Biochemist: The site on Chloroflexus small ribosomal subunit protein bS6 is a sheet with exposed nonpolar side chains, bordered by aromatic and charged ones. How does a minibinder cover the greasy part while accommodating those charges?

The target: MRDRRREYELVIIISPLFANEEGITANIDRVKQTVEQLGGQVNTVSQSSPWGRRKLAYPIREYVTGEASRRSFTEGYYVFFTLTLSASKVAELDRAIRLNDNVLRHLLVLVEDKEVQSSLVEPVEPESEEEPALSDE

The starting binder: QYEEDLKEFPEYGLKELEENKKETAEKGYFAVARQLKDGSVINLFIGDATVAQIPGPLSKEERNDIIIFLVQVAGIIRDRYDEVVKEERAKQ

Here is the predicted structure of the unmutated complex.
């Protein structure tokens, strides 16, 4: 399983405190740079509906630098990424995002094929002895 | 529709975490979602344990709505996970 490249999706919620045009761009670039430094590639980035600025299903309470108590955030800015990355590097990507205090929440989604063992279409016998008797003699 | 079931996922995931504290603290990174490409299911995992499973088939809109919700569920569970790790290590 080491070094196997896989397809991932990543959703992040950028804090409203940093969700101006410059902040959004900077945080998208940080994700791209981190993925590239880990040998991966960001394939797409989406801010358009349903992503972007949204009301949160649950308020998020977080400390803000310089404040004694938590703030309650009721909205955030969603950004959606598709990316390719070695499975052995995904924990490092997760940690880099966890350490970014501009990001309130994130989730990595592994996108995986499920091999369908089809009783619908049986594979042809791979080693049918179609060979003529001549090849045997 | 599926929103009512989704609202219960934080409680369910937190219960699974509390019931498996020692094992969870030993495994490290544990919260990740997995989606099959045919859109048939989304799973949220803590380590090897499945804490949420949303059956398909899902439209693109439904899938996106679920992911928008699951990112917050995972955050709630991850915050508790960090506390559990600290608590279990303090016992040693």
């Amino acid at each position: 399983m080491r070094d196997r490249r896989r397809e991932y999706e990543l959703v992040i919620i950028i804090s409203p405190l940093f969700a101006n045009e410059e902040g959004i761009t900077a945080n998208i670039d940080r994700v791209k740079q981190t993925v590239e430094q880990l040998g991966g590639q960001v394939n797409t980035v989406s801010q358009s509906s349903p992503w972007g600025r949204r009301k949160l299903a649950y308020p998020i309470r977080e400390y803000v630098t310089g404040e004694a108590s938590r703030r309650s955030f009721t909205e955030g800015y969603y950004v959606f990424f598709t990316l390719t990355l070695s499975a052995s590097k995904v924990a490092e990507l997760d940690r880099a995002i966890r350490l970014n205090d501009n990001v309130l929440r994130h989730l990595l989604v592994l996108v995986e094929d499920k091999e369908v063992q089809s009783s619908l279409v049986e594979p042809v016998e791979p080693e049918s002895e179609e060979e003529p008797a001549l090849s045997d003699e | 529709q599926y929103e009512e079931d989704l609202k219960e996922f934080p409680e369910y995931g937190l219960k699974e975490l509390e019931e498996n504290k020692k094992e969870t603290a030993e495994k490290g990174y544990f919260a990740v979602a997995r989606q099959l490409k045919d859109g048939s299911v989304i799973n949220l995992f803590i380590g090897d344990a499945t804490v949420a499973q949303i059956p398909g088939p899902l439209s693109k809109e439904e899938r996106n709505d679920i992911i928008i919700f699951l990112v917050q569920v995972a955050g709630i569970i991850r915050d508790r996970y960090d506390e559990v790790v600290k608590e279990e290590r303090a016992k040693q």

Structural biologist: None of these binders has been made or assayed, so every structure and outcome is a prediction. Each round makes swaps in the template, the best design so far.

Biochemist: What does L6F+K37I+I68R do?

Structural biologist: Binder Leu6 grazes target Tyr58, loop residue Lys37 forms salt bridges with target Glu7 and Asp113, and Ile68, in the second helix, meets target Pro50, Trp51, Arg54 and Tyr78. Predicted binding is weaker. Both bridges disappear, and the new arginine approaches the target's positive Arg54. Either could hurt.

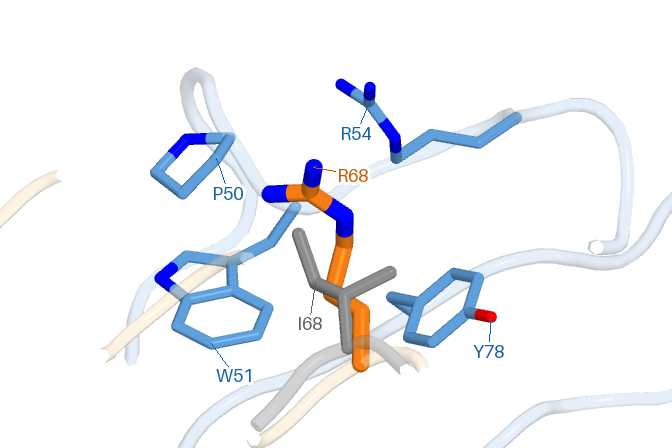
I68R beside target Pro50, Trp51, Arg54 and Tyr78, with the old side chain gray, the new orange and the target blue. Each close-up shows one of several predicted models, with close polar atoms joined by dashes; only those that persist from model to model count as bonds in the text.

Biochemist: And L36I+F69M+I76L?

Structural biologist: Leu36, in the binder's first strand, touches target Lys114, while second-helix Phe69 and Ile76 share target Tyr58. Predicted binding is about the same, so the template stays. The binder moves and Met69 keeps only target Ala57, but the other two retain their partners, plausibly because they remain similarly nonpolar.

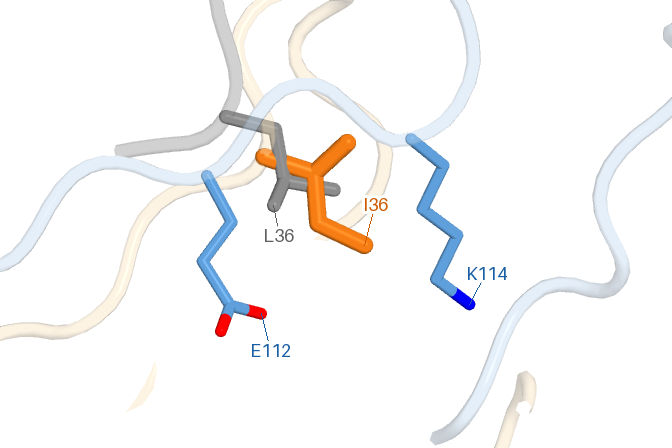
L36I with target Glu112 and Lys114.

Biochemist: What about K37Y alone?

Structural biologist: Besides its salt bridges, binder Lys37 makes a backbone hydrogen bond with target Glu112. The variant is predicted to bind worse. The binder repositions and tyrosine only skims the acidic patch, which probably prefers a positive partner.

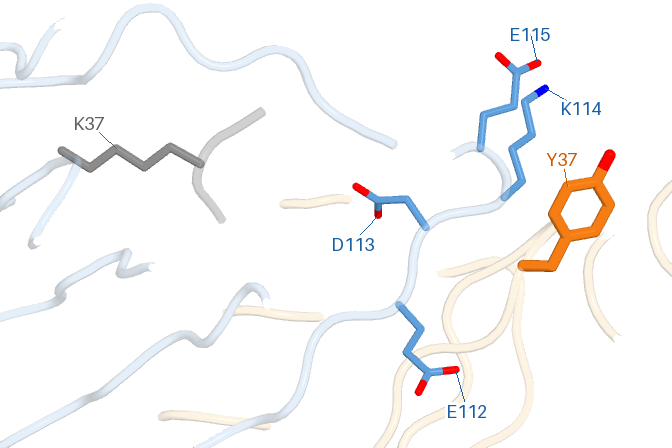
K37Y near target Glu112, Asp113, Lys114 and Glu115, with the old binder overlaid on the new pose.

Biochemist: How does A33M+R78P+D82E fare?

Structural biologist: Ala33, in the binder's first strand, pairs with the backbone of target Leu108 and Leu110. Second-helix Arg78 and Asp82 form salt bridges with target Asp94 and Arg98, respectively. Predicted binding weakens. In an altered pose, both bridges and the Leu108 bond are gone. Proline may also disturb the helix, though no swap is isolated.

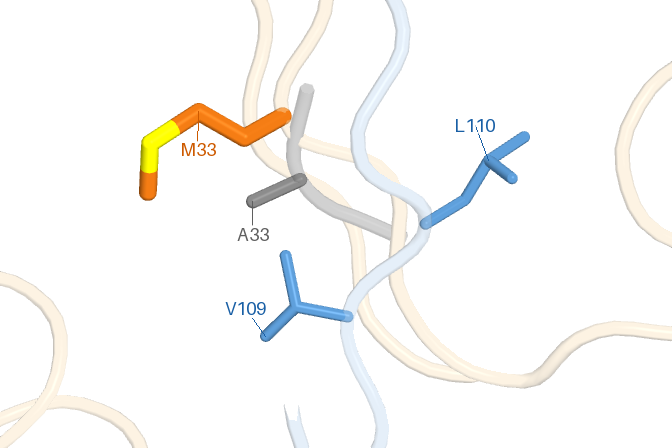
A33M near target Val109 and Leu110, with the old binder overlaid on the new pose.

Biochemist: And N64R+F69L+R78V?

Structural biologist: Along the binder's second helix, Asn64 touches target Pro50 and Trp51, Phe69 touches target Ala57 and Tyr58, and Arg78 bonds to target Asp94 and His106. This is predicted to bind worse. The binder shifts: Arg64 keeps its neighbors, but Leu69 hardly reaches the target and Val78 disengages. Those losses may be responsible.

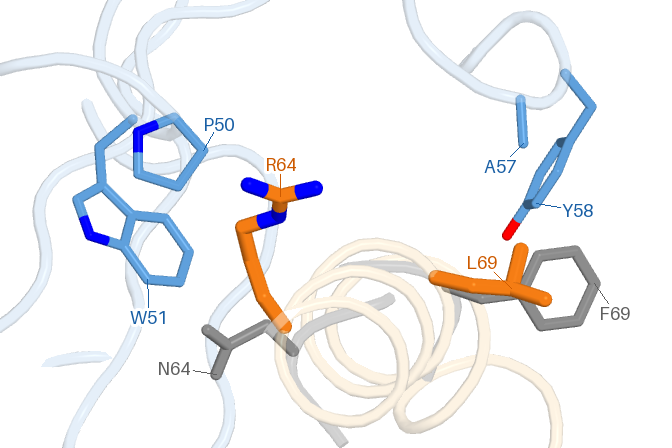
N64R+F69L with target Pro50, Trp51, Ala57 and Tyr58.

Biochemist: What happens with P55E?

Structural biologist: Pro55, in the binder's third strand, has no lasting target contact. Predicted binding is stronger, and this becomes the template. Glu55 finds no steady partner either, but binder Gln35 gains a hydrogen bond to target Glu9, which loses its bridge to binder Arg63. The benefit looks indirect; perhaps the strand prefers a residue with a backbone NH, which proline lacks.

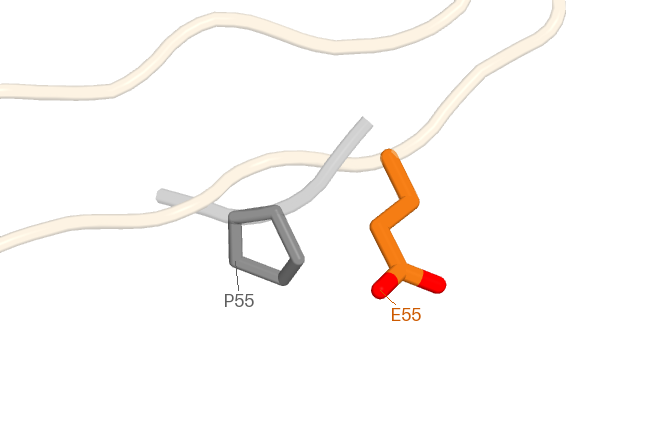
P55E, with no target residue close enough to draw.

Biochemist: And L70R on that template?

Structural biologist: Leu70, in the binder's second helix, just brushes target Leu107. The design is predicted to bind far better, and the swap is carried forward. Arginine also just brushes that leucine, but the binder resettles, bringing its Ala49 against target Ala91 and Asp94 and its third-strand Val51 against target Leu108. The gain probably reflects this rearrangement.

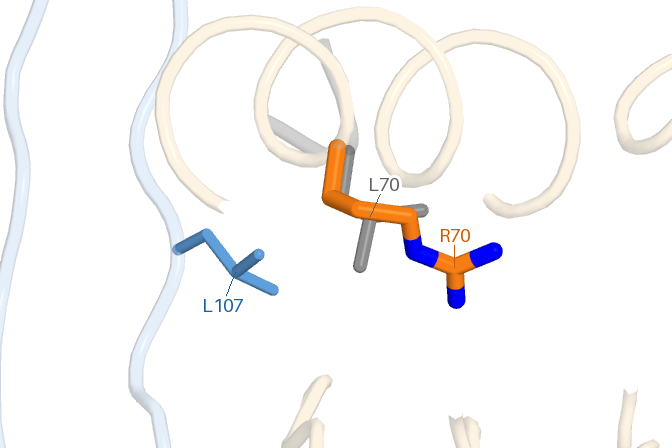
L70R beside target Leu107.

Biochemist: What does E18D do?

Structural biologist: Glu18, in the binder's first helix, has no stable target partner. Predicted binding is much weaker. Aspartate has none either, yet binder Ala49 leaves target Ala91 and Asp94 as neighboring contacts rearrange. Contacts at the swapped position don't explain this.

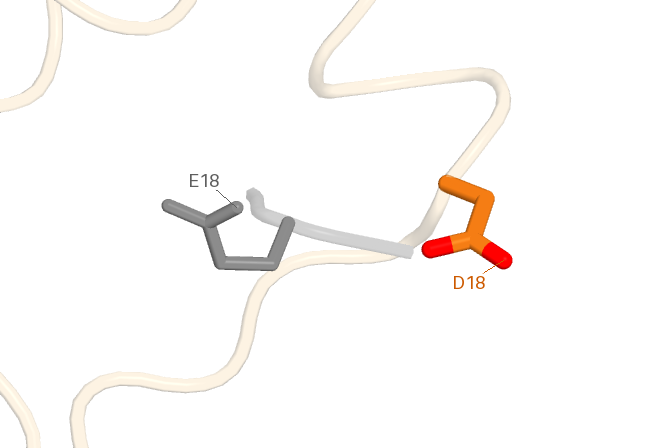
E18D, with the old binder overlaid on the new pose and no target residue in range.

Biochemist: How about F69E?

Structural biologist: Binder Phe69 lies against target Ala57 and Tyr58. Predicted binding hardly changes, and the template stands. Glutamate only grazes the tyrosine, suggesting that the phenyl ring contributes little.

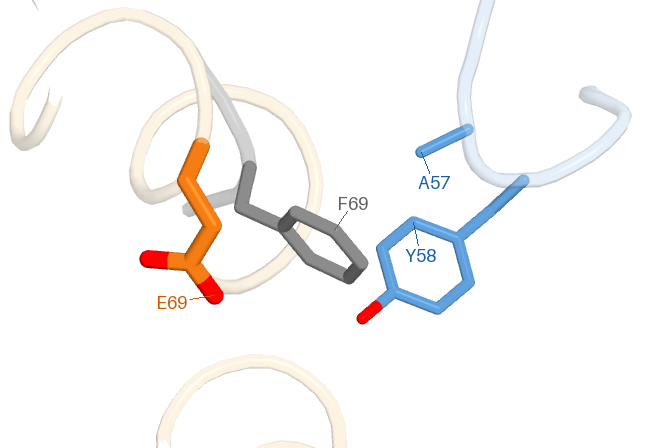
F69E with target Ala57 and Tyr58.

Biochemist: And V71L?

Structural biologist: Val71, in the binder's second helix, nestles among target Val11, Ile13, Tyr78, Arg105, His106 and Leu107. Leucine is predicted to bind worse. It keeps all but Tyr78, which also loses its hydrogen bond to the backbone of binder Ile68. The pocket seems sized for the smaller side chain.

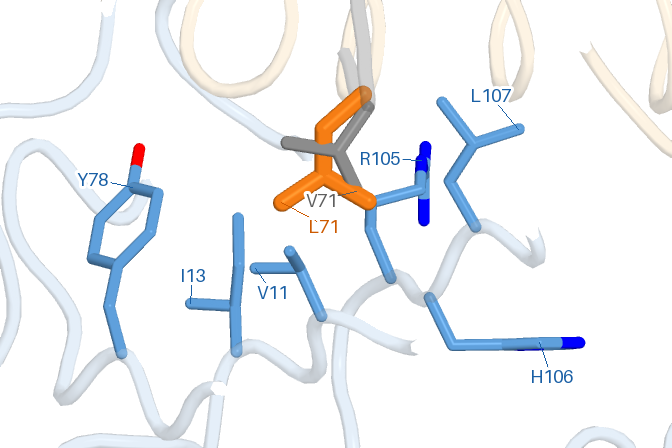
V71L among target Val11, Ile13, Tyr78, Arg105, His106 and Leu107.

Biochemist: What comes of R78E?

Structural biologist: In this template, binder Arg78 sits near the like charge of target Arg98. Predicted binding is far weaker. Glutamate does form a salt bridge with that arginine, but binder Ala49 loses its hold and binder Ala74 leaves target Leu107. The lost packing may outweigh the new charge pair.

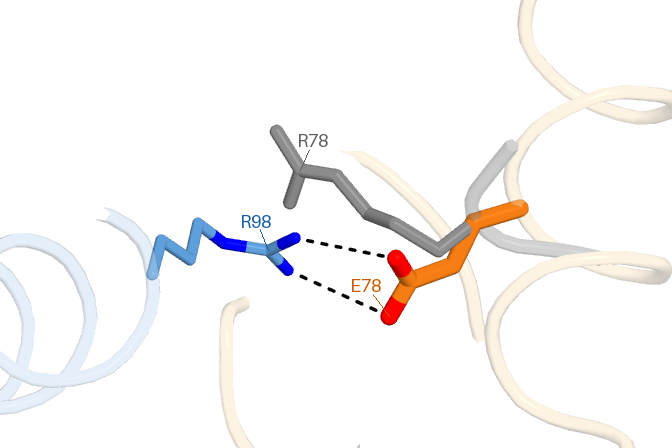
R78E beside target Arg98.

Biochemist: And Q53D?

Structural biologist: Gln53, in the binder's third strand, lightly touches target Val109, Leu110 and Glu112. This one is predicted to bind much worse. Aspartate grazes only Leu110, and binder Asp79 loses its bridge to target Arg105. A short acid may be unwelcome near the target's Glu112.

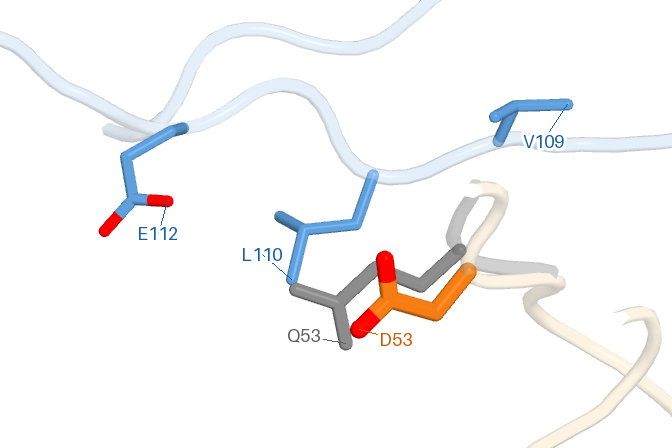
Q53D with target Val109, Leu110 and Glu112.

Biochemist: What about E55Q?

Structural biologist: Binder Glu55 still has no steady partner. Predicted binding weakens sharply. Glutamine reaches target Val121, while binder Ala74 loses target Leu107. These small changes don't readily account for so large an effect.

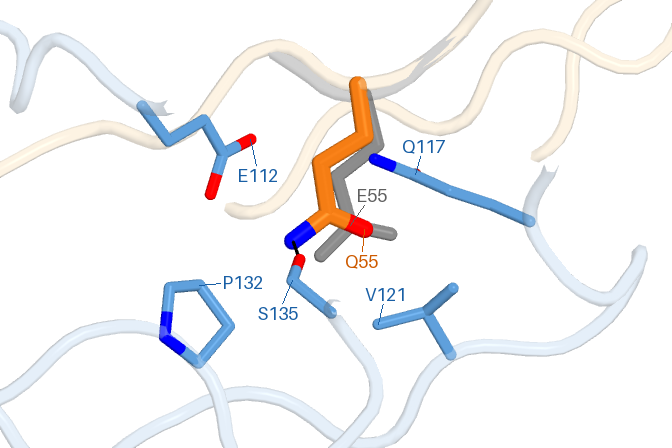
E55Q with target Glu112, Gln117, Val121, Pro132 and Ser135, the old binder overlaid on the new pose.

Biochemist: How does Y2F+R34Y+R70L turn out?

Structural biologist: The binder's first-helix Tyr2 and first-strand Arg34 make no lasting contact here, and its Arg70 skims target Leu107. Predicted binding is stronger, giving a new template. Phe2 and Tyr34 stay unengaged, while the restored Leu70 now rests against that leucine, and the backbone of binder Asp48 bonds to target Arg98. Leucine may suit the rearranged interface, but the swaps can't be credited separately.

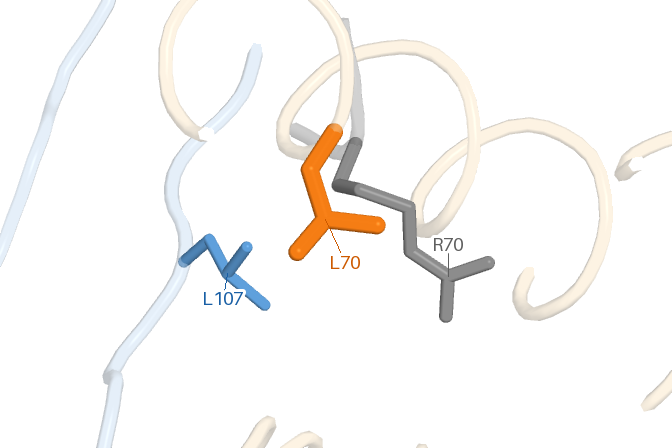
R70L beside target Leu107.

Biochemist: And Q53F+R63M+I67L?

Structural biologist: Binder Gln53 now hydrogen-bonds to target Glu112. In the second helix, Arg63 pairs with target Glu9, and Ile67 contacts target Val11, Trp51 and Val109. The variant is predicted to bind far worse. It can't be placed reliably, so its contacts are unknown. Removing both polar partners is one possible cause.

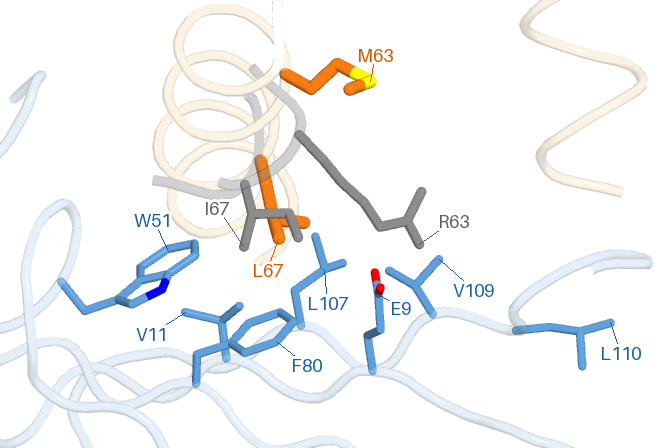
R63M+I67L with target Glu9, Val11, Trp51, Phe80, Leu107, Val109 and Leu110.

Biochemist: What does L44F+E55K+I68V do?

Structural biologist: The binder's second-strand Leu44 brushes target Leu107, its Glu55 lies near target Glu112, and its Ile68 occupies the patch around target Trp51. Predicted binding is essentially unchanged, so the template stays. Phe44 remains peripheral, Lys55 touches target Asp113, and Val68 keeps isoleucine's contacts. Negative charge at binder position 55 seems dispensable, unless the swaps offset each other.

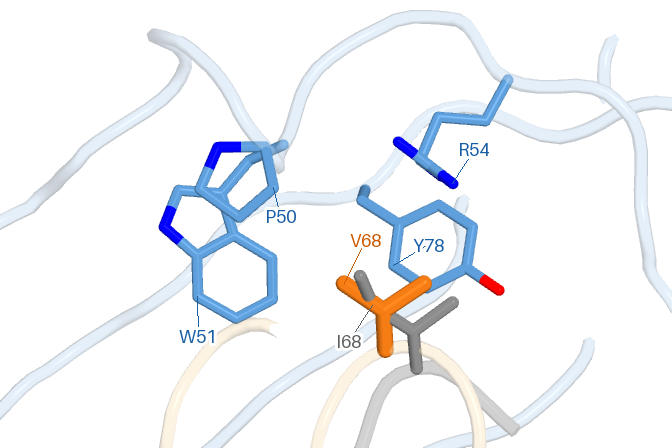
I68V with target Pro50, Trp51, Arg54 and Tyr78.

Biochemist: And E55L+V71H+D79W?

Structural biologist: Binder Glu55 neighbors target Glu112, Val71 fills its pocket, and second-helix Asp79 bridges to target Arg105. Predicted binding is weaker. Leu55 touches that glutamate, His71 hydrogen-bonds to target Tyr78 but loses target Val11 and His106, and Trp79 finds no steady partner. A polar ring in the pocket and the missing bridge are both plausible costs.

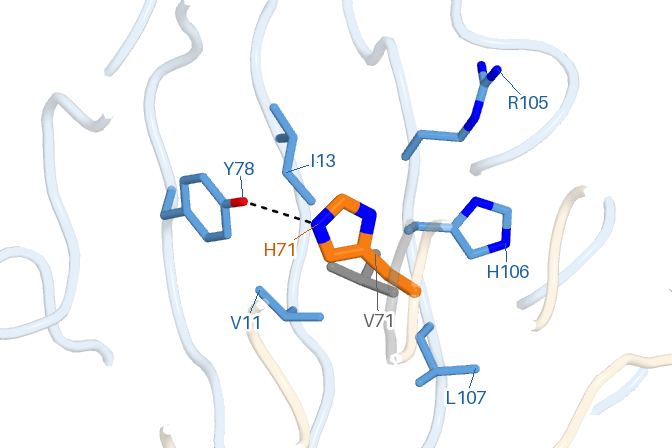
V71H among target Val11, Ile13, Tyr78, Arg105, His106 and Leu107.

Biochemist: Which design comes out best?

Structural biologist: The one carrying Y2F+R34Y+P55E, with Leu70 restored. It is predicted to bind far better than the start, with a confidently modelled interface.

Its sequence: QFEEDLKEFPEYGLKELEENKKETAEKGYFAVAYQLKDGSVINLFIGDATVAQIEGPLSKEERNDIIIFLVQVAGIIRDRYDEVVKEERAKQ

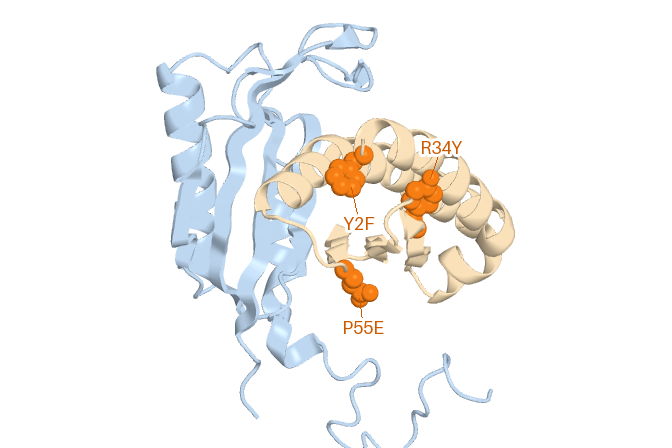
The final complex, with the target pale blue, the binder pale orange and side chains that differ from the start as orange spheres.

Biochemist: So what does this target want from a binder?

Structural biologist: The predictions favor a nonpolar helix face over the sheet, plus a strand paired with its edge. In the best design, binder Ala52 bonds to the backbone of target Leu108 and Leu110, as Ala33 does at the start, and small Ala49 fits against the target's helix. The binder's helix wants compact Val71 in the central pocket, branched nonpolar residues at 67 and 68 near target Trp51, and Leu70 and Ala74 against target Leu107. Position 69 is more forgiving.

Around that core, the favored polar pairs are binder Gln53 with target Glu112, binder Arg63 with target Glu9, binder Asp79 with target Arg105, and binder Gln72 with the backbone of target Ala57 and Tyr58. The predictions argue against larger residues at binder position 71, acids at 53 or 78, and proline or glutamine at 55. They also counsel care away from the interface, where even E18D is costly.